# A minibinder at the histidine loop of a ferredoxin subunit

Let's begin with a histidine, set in a loop just after a proline and a tryptophan. It belongs to our target, a Bacillales ferredoxin subunit of nitrite reductase or a ring-hydroxylating dioxygenase. Every structure and effect here is predicted; none comes from measurement.

The target, possibly a single domain of that protein: MKEVVCKKEELSPGNIMSANVGPIPIVLCRTPDGEFYAFTNKCVHQGAAMSEGVLCGAPAPTDTPGEYNYEKEGEILRCPWHGIEYDIKNEGRMLVDPNRKLGNFNVSFEADNVIVSTKQ

Our starting binder, 94 residues long: QSFFRYSKDGKKIGKKILKLIKDFEKKYLSNKKVSLKEKKKGFLELLKKIEKKLKGRDKDLIDFYRELANSKGESVIRKNNFYLARSVHFYFEQ

Predicted starting complex, target first:
Amino acid sequence: MKEVVCKKEELSPGNIMSANVGPIPIVLCRTPDGEFYAFTNKCVHQGAAMSEGVLCGAPAPTDTPGEYNYEKEGEILRCPWHGIEYDIKNEGRMLVDPNRKLGNFNVSFEADNVIVSTKQ
Amino acid sequence: QSFFRYSKDGKKIGKKILKLIKDFEKKYLSNKKVSLKEKKKGFLELLKKIEKKLKGRDKDLIDFYRELANSKGESVIRKNNFYLARSVHFYFEQ
Repeated sequence: MKEVVCKKEELSPGNIMSANVGPIPIVLCRTPDGEFYAFTNKCVHQGAAMSEGVLCGAPAPTDTPGEYNYEKEGEILRCPWHGIEYDIKNEGRMLVDPNRKLGNFNVSFEADNVIVSTKQ
Repeated sequence: QSFFRYSKDGKKIGKKILKLIKDFEKKYLSNKKVSLKEKKKGFLELLKKIEKKLKGRDKDLIDFYRELANSKGESVIRKNNFYLARSVHFYFEQ
């Protein structure tokens, strides 16, 4: 299955949006470097719509629990319900348990059109 | 947008929970004499303390970390504690 989801300029870098590929709800993510990624719009934990979440940085620990240095800003997709986080550039894998991952989609382009398709 | 934005009491509870997580890290994770099995047991007790302070709120989050601790064994407790603290921070700093 395949959908023209949007034009590139309709999703600015560092942002996410909801869309569909046929009956399948997806979240389209654009990282700060301008690259596009698409995942199932369903948190692995409790099924929250990931498009209602935010992009953030990957945490690195500090001496204080709950305080973090951040790296990979805009490359982490955070679930809106419980803040469970997924690595966009690493196949949407859950940071706390990388064996769990979001469903993935292919992203391709025709001129300015962003096309999302199911993987074969 | 925050789904779990809290009043003044929510932030106070969050700070107390982060202190519990920090105390667990100091006692269990920063102490090389504590076995991995003891770290797991201590983490499960930490979750009980947090659950009590939440008074049934966010049970899904606590159950998620209980499942991870039980299914993944002792060696992942440091990672679990780290991301638990981050989830609590997300709740109470939004």

The binder meets the target mainly through helices 3 and 4. Each mutant is built from the working design, the best so far, and compared with it. Changed positions are always the binder's, and the residues they touch are the target's.

## Helix 4 and the edge of helix 1

We start with Y to R at position 83 and R to E at position 86. Y83 rests on the target's L95 and V96, while R86 lies against P59, hydrogen-bonds to Y70 and forms a salt bridge with E85, despite the positive R78 nearby. The pair is predicted to weaken binding, and no reliable pose emerges. Burying a charge or facing E85 with another acid could each be responsible.

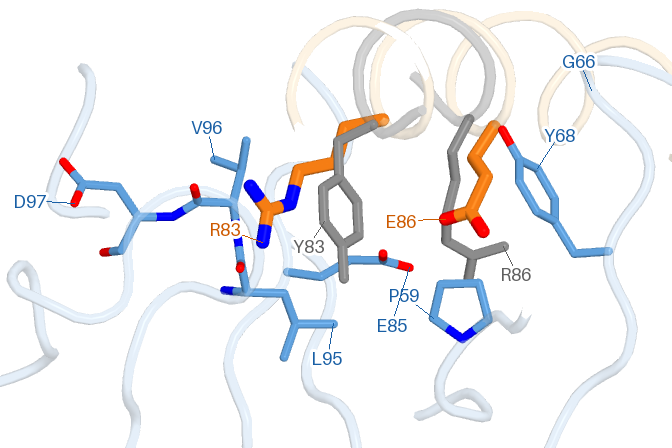
Y to R at position 83 and R to E at position 86, overlaid on the earlier pose, with old side chains gray, new ones orange and target residues, including E85, L95 and V96, blue. Throughout, dashed lines are the polar contacts of just the one model drawn; the text follows the consensus of the predictions, so the two can differ.

Now K to R at position 22, where the helix 1 lysine leans on the target's P65. The prediction shows essentially no change from the working design. Arginine keeps no lasting contact, so this one probably matters little. We keep lysine.

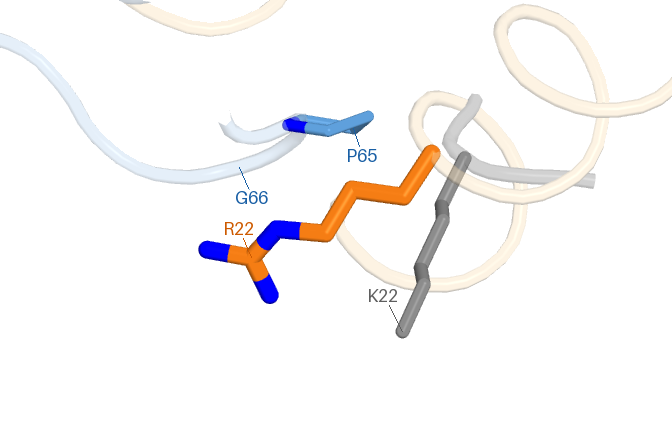
K to R at position 22, with the target's P65 and G66.

## The main faces of helices 3 and 4

Take L to Y at position 68 with F to M at position 82. L68 sits against the target's V96 and D97, and F82 covers P59, A60, P61 and Y68. Together they shift predicted binding unfavorably, leaving the pose uncertain. Tyrosine may be too bulky, or methionine may lack the flat face that suits prolines.

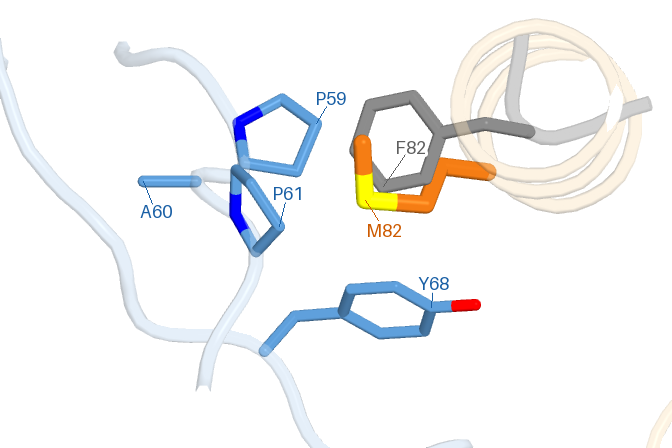
F to M at position 82, with the target's P59, A60, P61 and Y68.

Next comes R to M at position 86, replacing the partner of the target's E85 and Y70. With this change, we expect recognition to deteriorate. The complex cannot be placed with confidence, plausibly because methionine offers length without arginine's charge or hydrogen-bond donors.

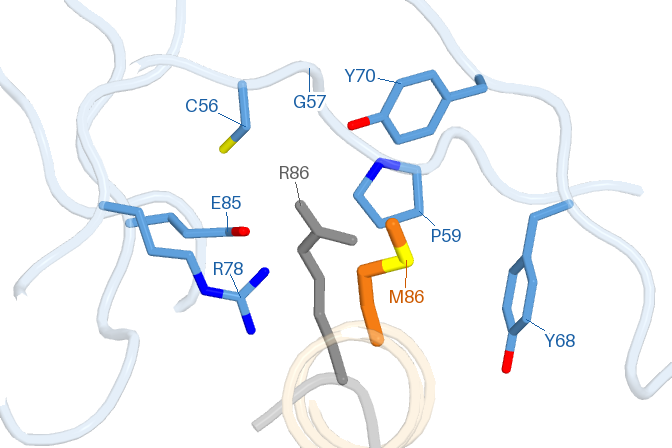
R to M at position 86, with the target's P59, Y70, R78 and E85.

Consider E to K at position 67, whose glutamate forms a salt bridge with the target's R100. This mutant is predicted to bind less avidly than the working design. It has no dependable pose, and the likely trouble is that attraction to R100 becomes repulsion.

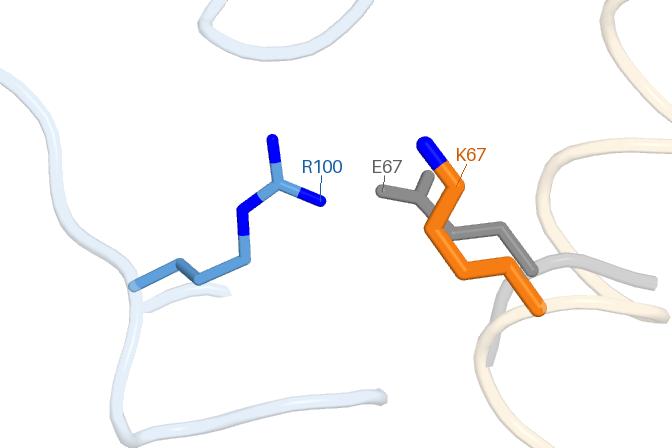
E to K at position 67, with the target's R100.

What about F to R at position 64? The ring nestles among the target's H45, I84, M94 and V96. The target is expected to find this mutant a looser partner. No convincing pose is found; a charge probably sits poorly in such nonpolar surroundings.

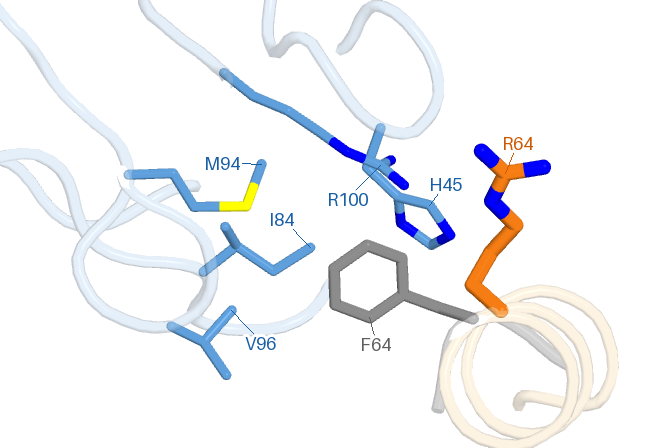
F to R at position 64, overlaid on the earlier pose, with the target's H45, I84, M94 and V96.

## The margins and the H82 loop

We turn to F to K at position 4 and E to L at position 25. F4, in a loop, has no persistent target contact, and E25 only grazes P65. The changes weaken predicted binding and leave the pose unresolved. The contacts don't explain why.

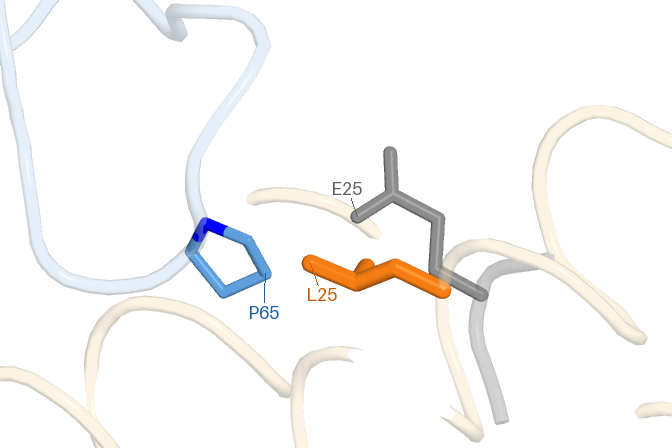
E to L at position 25, overlaid on the earlier pose, with the target's P65.

Now R to P at position 57, in helix 3, where arginine holds no regular contact with the target. Here the prediction is an improvement, and this becomes the working design. The backbone of P57 hydrogen-bonds to the target's H82. The binder's F3 also reaches H82, and its D60 packs against and hydrogen-bonds to Q46. Proline restricts the backbone and may help seat this stretch against the target's loops.

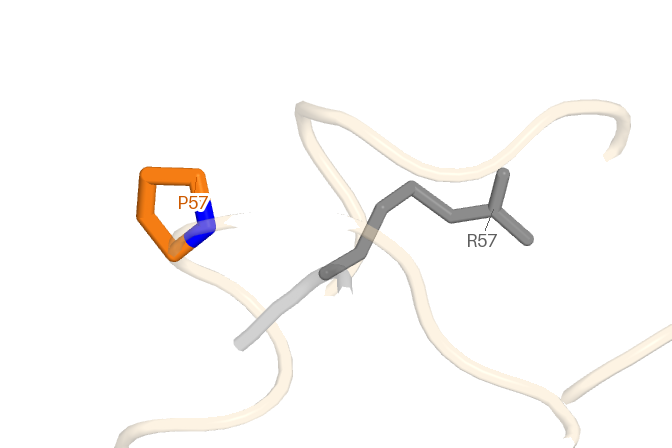
R to P at position 57, with the old binder overlaid on the new pose.

Then Y to M at position 91, where tyrosine just brushes the target's P80. Placed in the working design, it shifts predicted binding favorably, so we carry it forward. M91 lies against H82, and the binder's F90 now meets P80 and H82, although the hydrogen bond from its D60 to Q46 goes. A slimmer, flexible side chain may let helix 4 settle against the loop.

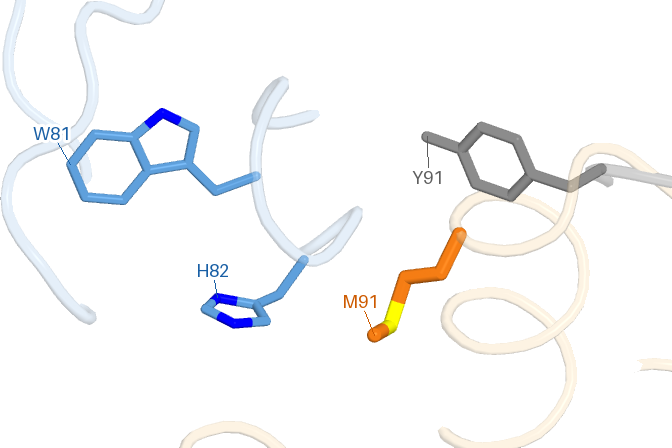
Y to M at position 91, with the old binder overlaid on the new pose, beside the target's W81 and H82.

## Around the target's V96 and E85

Try L to I at position 68, replacing the leucine on the target's V96 and D97. With this change, predicted recognition deteriorates sharply. Isoleucine scarcely reaches either residue. The binder's K79 gains a hydrogen bond to the target's L95 backbone, but P57 loses its bond to H82. Since the two side chains are isomers, shape probably matters: isoleucine branches closer to the backbone and suits helices less well.

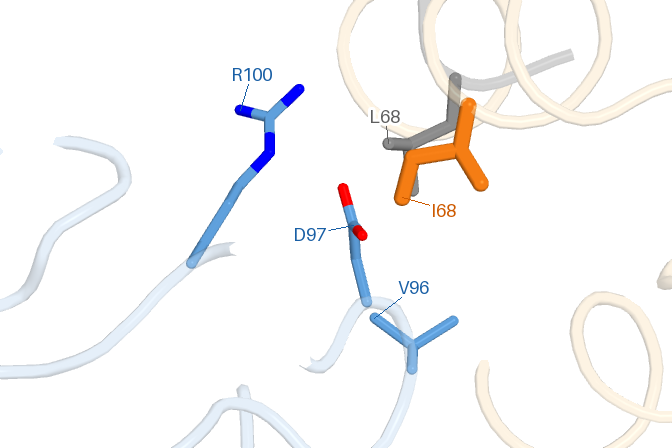
L to I at position 68, with the target's V96, D97 and R100.

At the same spot on V96 and D97, we try L to H at position 68. This mutant is expected to bind far less avidly. Histidine only skims D97; the binder's K79 again bonds to L95, and its F3 leaves the target's W81. A flat, polar ring seems unable to reproduce leucine's fit against valine.

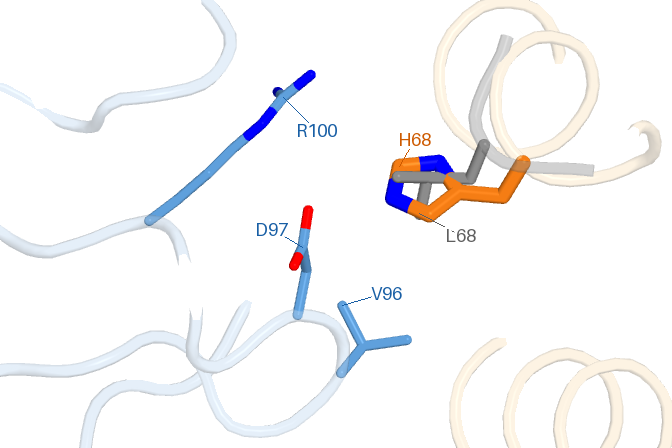
L to H at position 68, with the target's V96, D97 and R100.

Now combine L to K at position 68 with R to Y at position 86. Leucine touches the target's V96 and D97, while arginine lies on P59 and pairs with E85. The prediction is a much looser partner for the target, with no trustworthy pose. Losing either the nonpolar fit or the salt bridge could account for it.

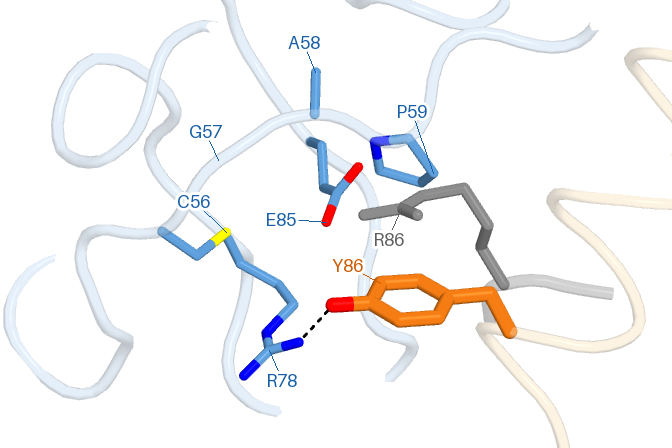
R to Y at position 86, with the target's P59, R78 and E85.

Next are D to E at position 58 and F to Y at position 64. D58 lightly touches the target's H82, and F64 contacts H45, I84, M94 and V96. Together they greatly weaken predicted binding. E58 has no stable contact, Y64 keeps only H45 and M94, and the binder's E67 loses its salt bridge to R100. The added hydroxyl may disturb the nonpolar patch, though the longer acid could share the blame.

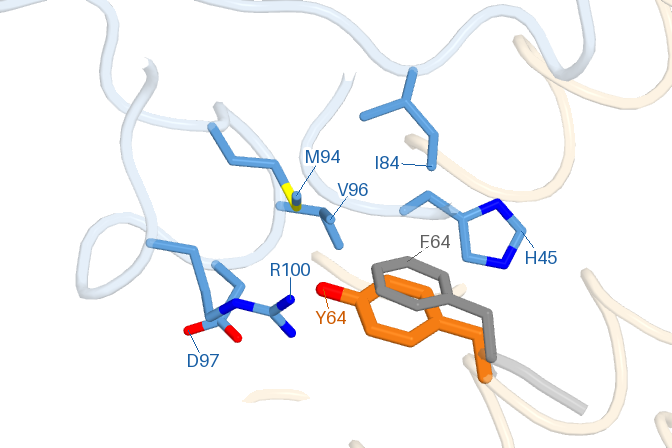
F to Y at position 64, with the target's H45, I84, M94, V96 and R100.

We pair L to Q at position 68, on the target's V96 and D97, with R to K at position 86, on P59 and E85. The predicted result is a regression from the working design. K86 keeps the salt bridge and also reaches the target's Y68 and Y70, and the binder's K79 bonds to L95. But Q68 touches only D97, and the binder's Y65 also leaves V96. Lost packing on that valine is a plausible cause, though lysine's effect cannot be separated.

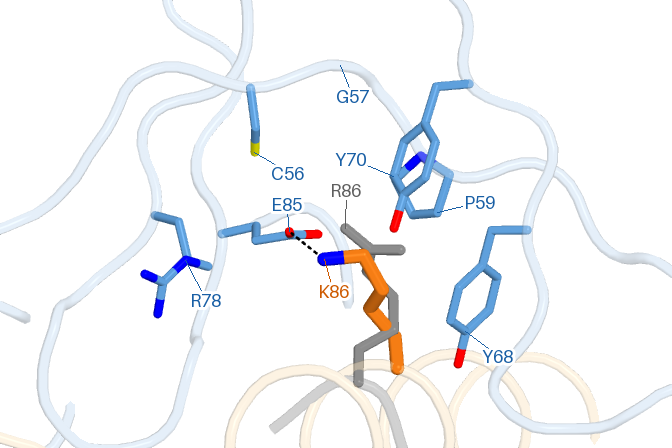
R to K at position 86, with the target's P59, Y68, Y70 and E85.

## The H45 patch and the outer surface

Take F to L at position 64 with H to E at position 89. F64 spans the target's H45, I84, M94 and V96, whereas H89 has no consistent contact. The pair shifts predicted binding favorably and joins the working design. L64 touches only H45, and E89 grazes G66. The binder's D58 gains a hydrogen bond to H82, and its R86 a backbone hydrogen bond to R78, while F3 loses W81 and P57 its bond to H82. A smaller, still nonpolar side chain may allow the binder to reseat, but neither change can claim the credit alone.

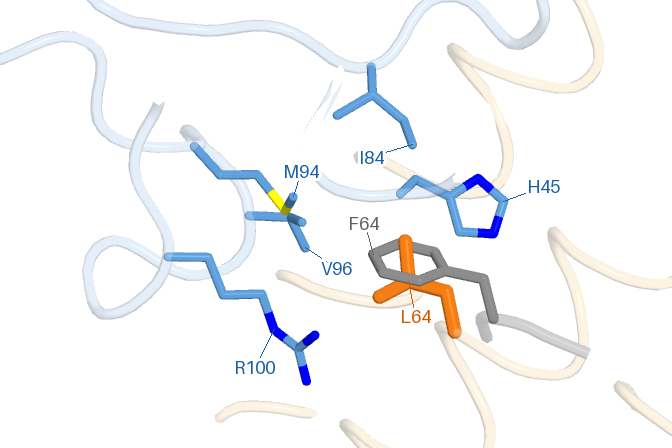
F to L at position 64, with the target's H45, I84, M94 and V96.

Now L to D at position 36, in helix 2, and E to D at position 74, in helix 4. Neither original residue stays in touch with the target. With these changes, recognition is predicted to improve, and we keep both. Neither aspartate engages the target, yet the binder's D60 regains its hydrogen bond to Q46 and its F90 reaches W81. The effect is presumably indirect; the contacts don't show how it arises.

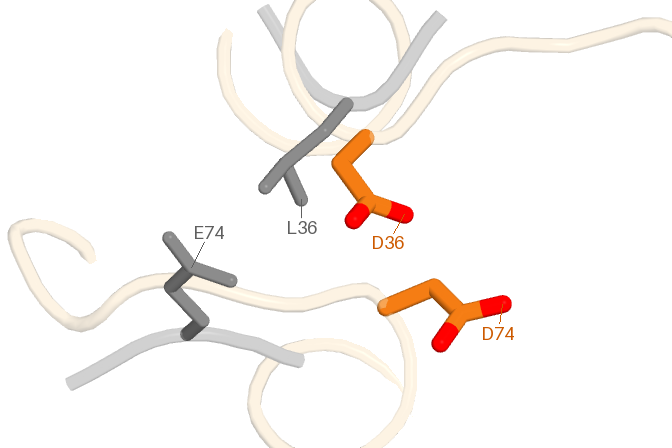
L to D at position 36 and E to D at position 74, with no target residue near enough to draw.

Consider I to K at position 13, a helix 1 residue with no sustained target contact. This mutant is expected to bind less avidly than the working design. Lysine makes no lasting contact either, so the interface offers no explanation. Isoleucine may support the binder's own fold.

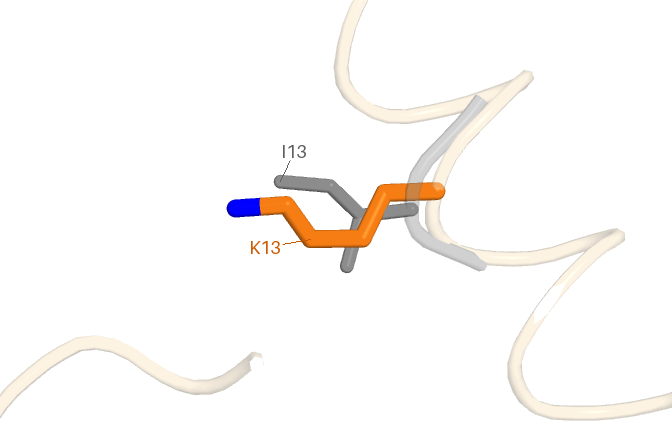
I to K at position 13, with no target residue near enough to draw.

## The whole interface

The best design carries P57, M91, L64, E89, D36 and D74. It is predicted to bind far better than the start, with a confidently modelled interface.

Its sequence: QSFFRYSKDGKKIGKKILKLIKDFEKKYLSNKKVSDKEKKKGFLELLKKIEKKLKGPDKDLIDLYRELANSKGDSVIRKNNFYLARSVEFMFEQ

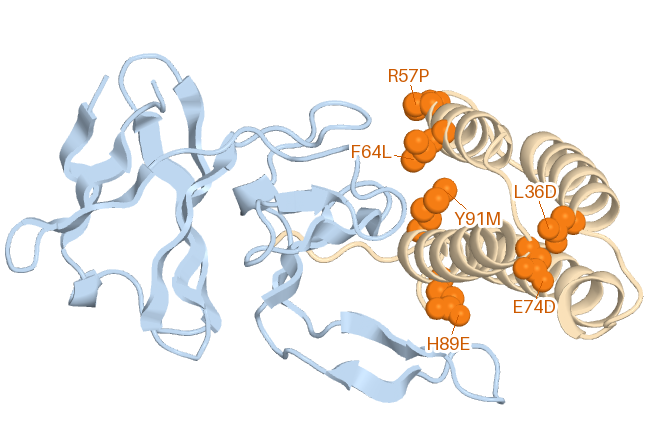
The final complex, with the target pale blue, the binder pale orange and the side chains that differ from the start as orange spheres.

So what does this target want? On helix 3, the predictions favor leucine at position 68 against the target's V96 and D97, an acid at 67 facing R100, and a nonpolar side chain at 64 beside H45. They favor proline at 57, in a stretch where the binder's D58 and D60 hydrogen-bond to the target's H82 and Q46.

On helix 4, they favor arginine at 86 for the target's E85 and Y70, and methionine at 91 against H82. The binder's F90 covers that same loop, and its E89 ends up hydrogen-bonded to the target's Y68. Aromatic rings at 82 and 83 cover the target's P59 to P61 and L95 to V96, respectively, although each was only replaced alongside another change.

The predictions argue against reshaping the leucine at 68, putting a positive charge at 64 or 67, or removing the one at 86. They also favor keeping isoleucine at 13, even though it makes no steady contact with the target.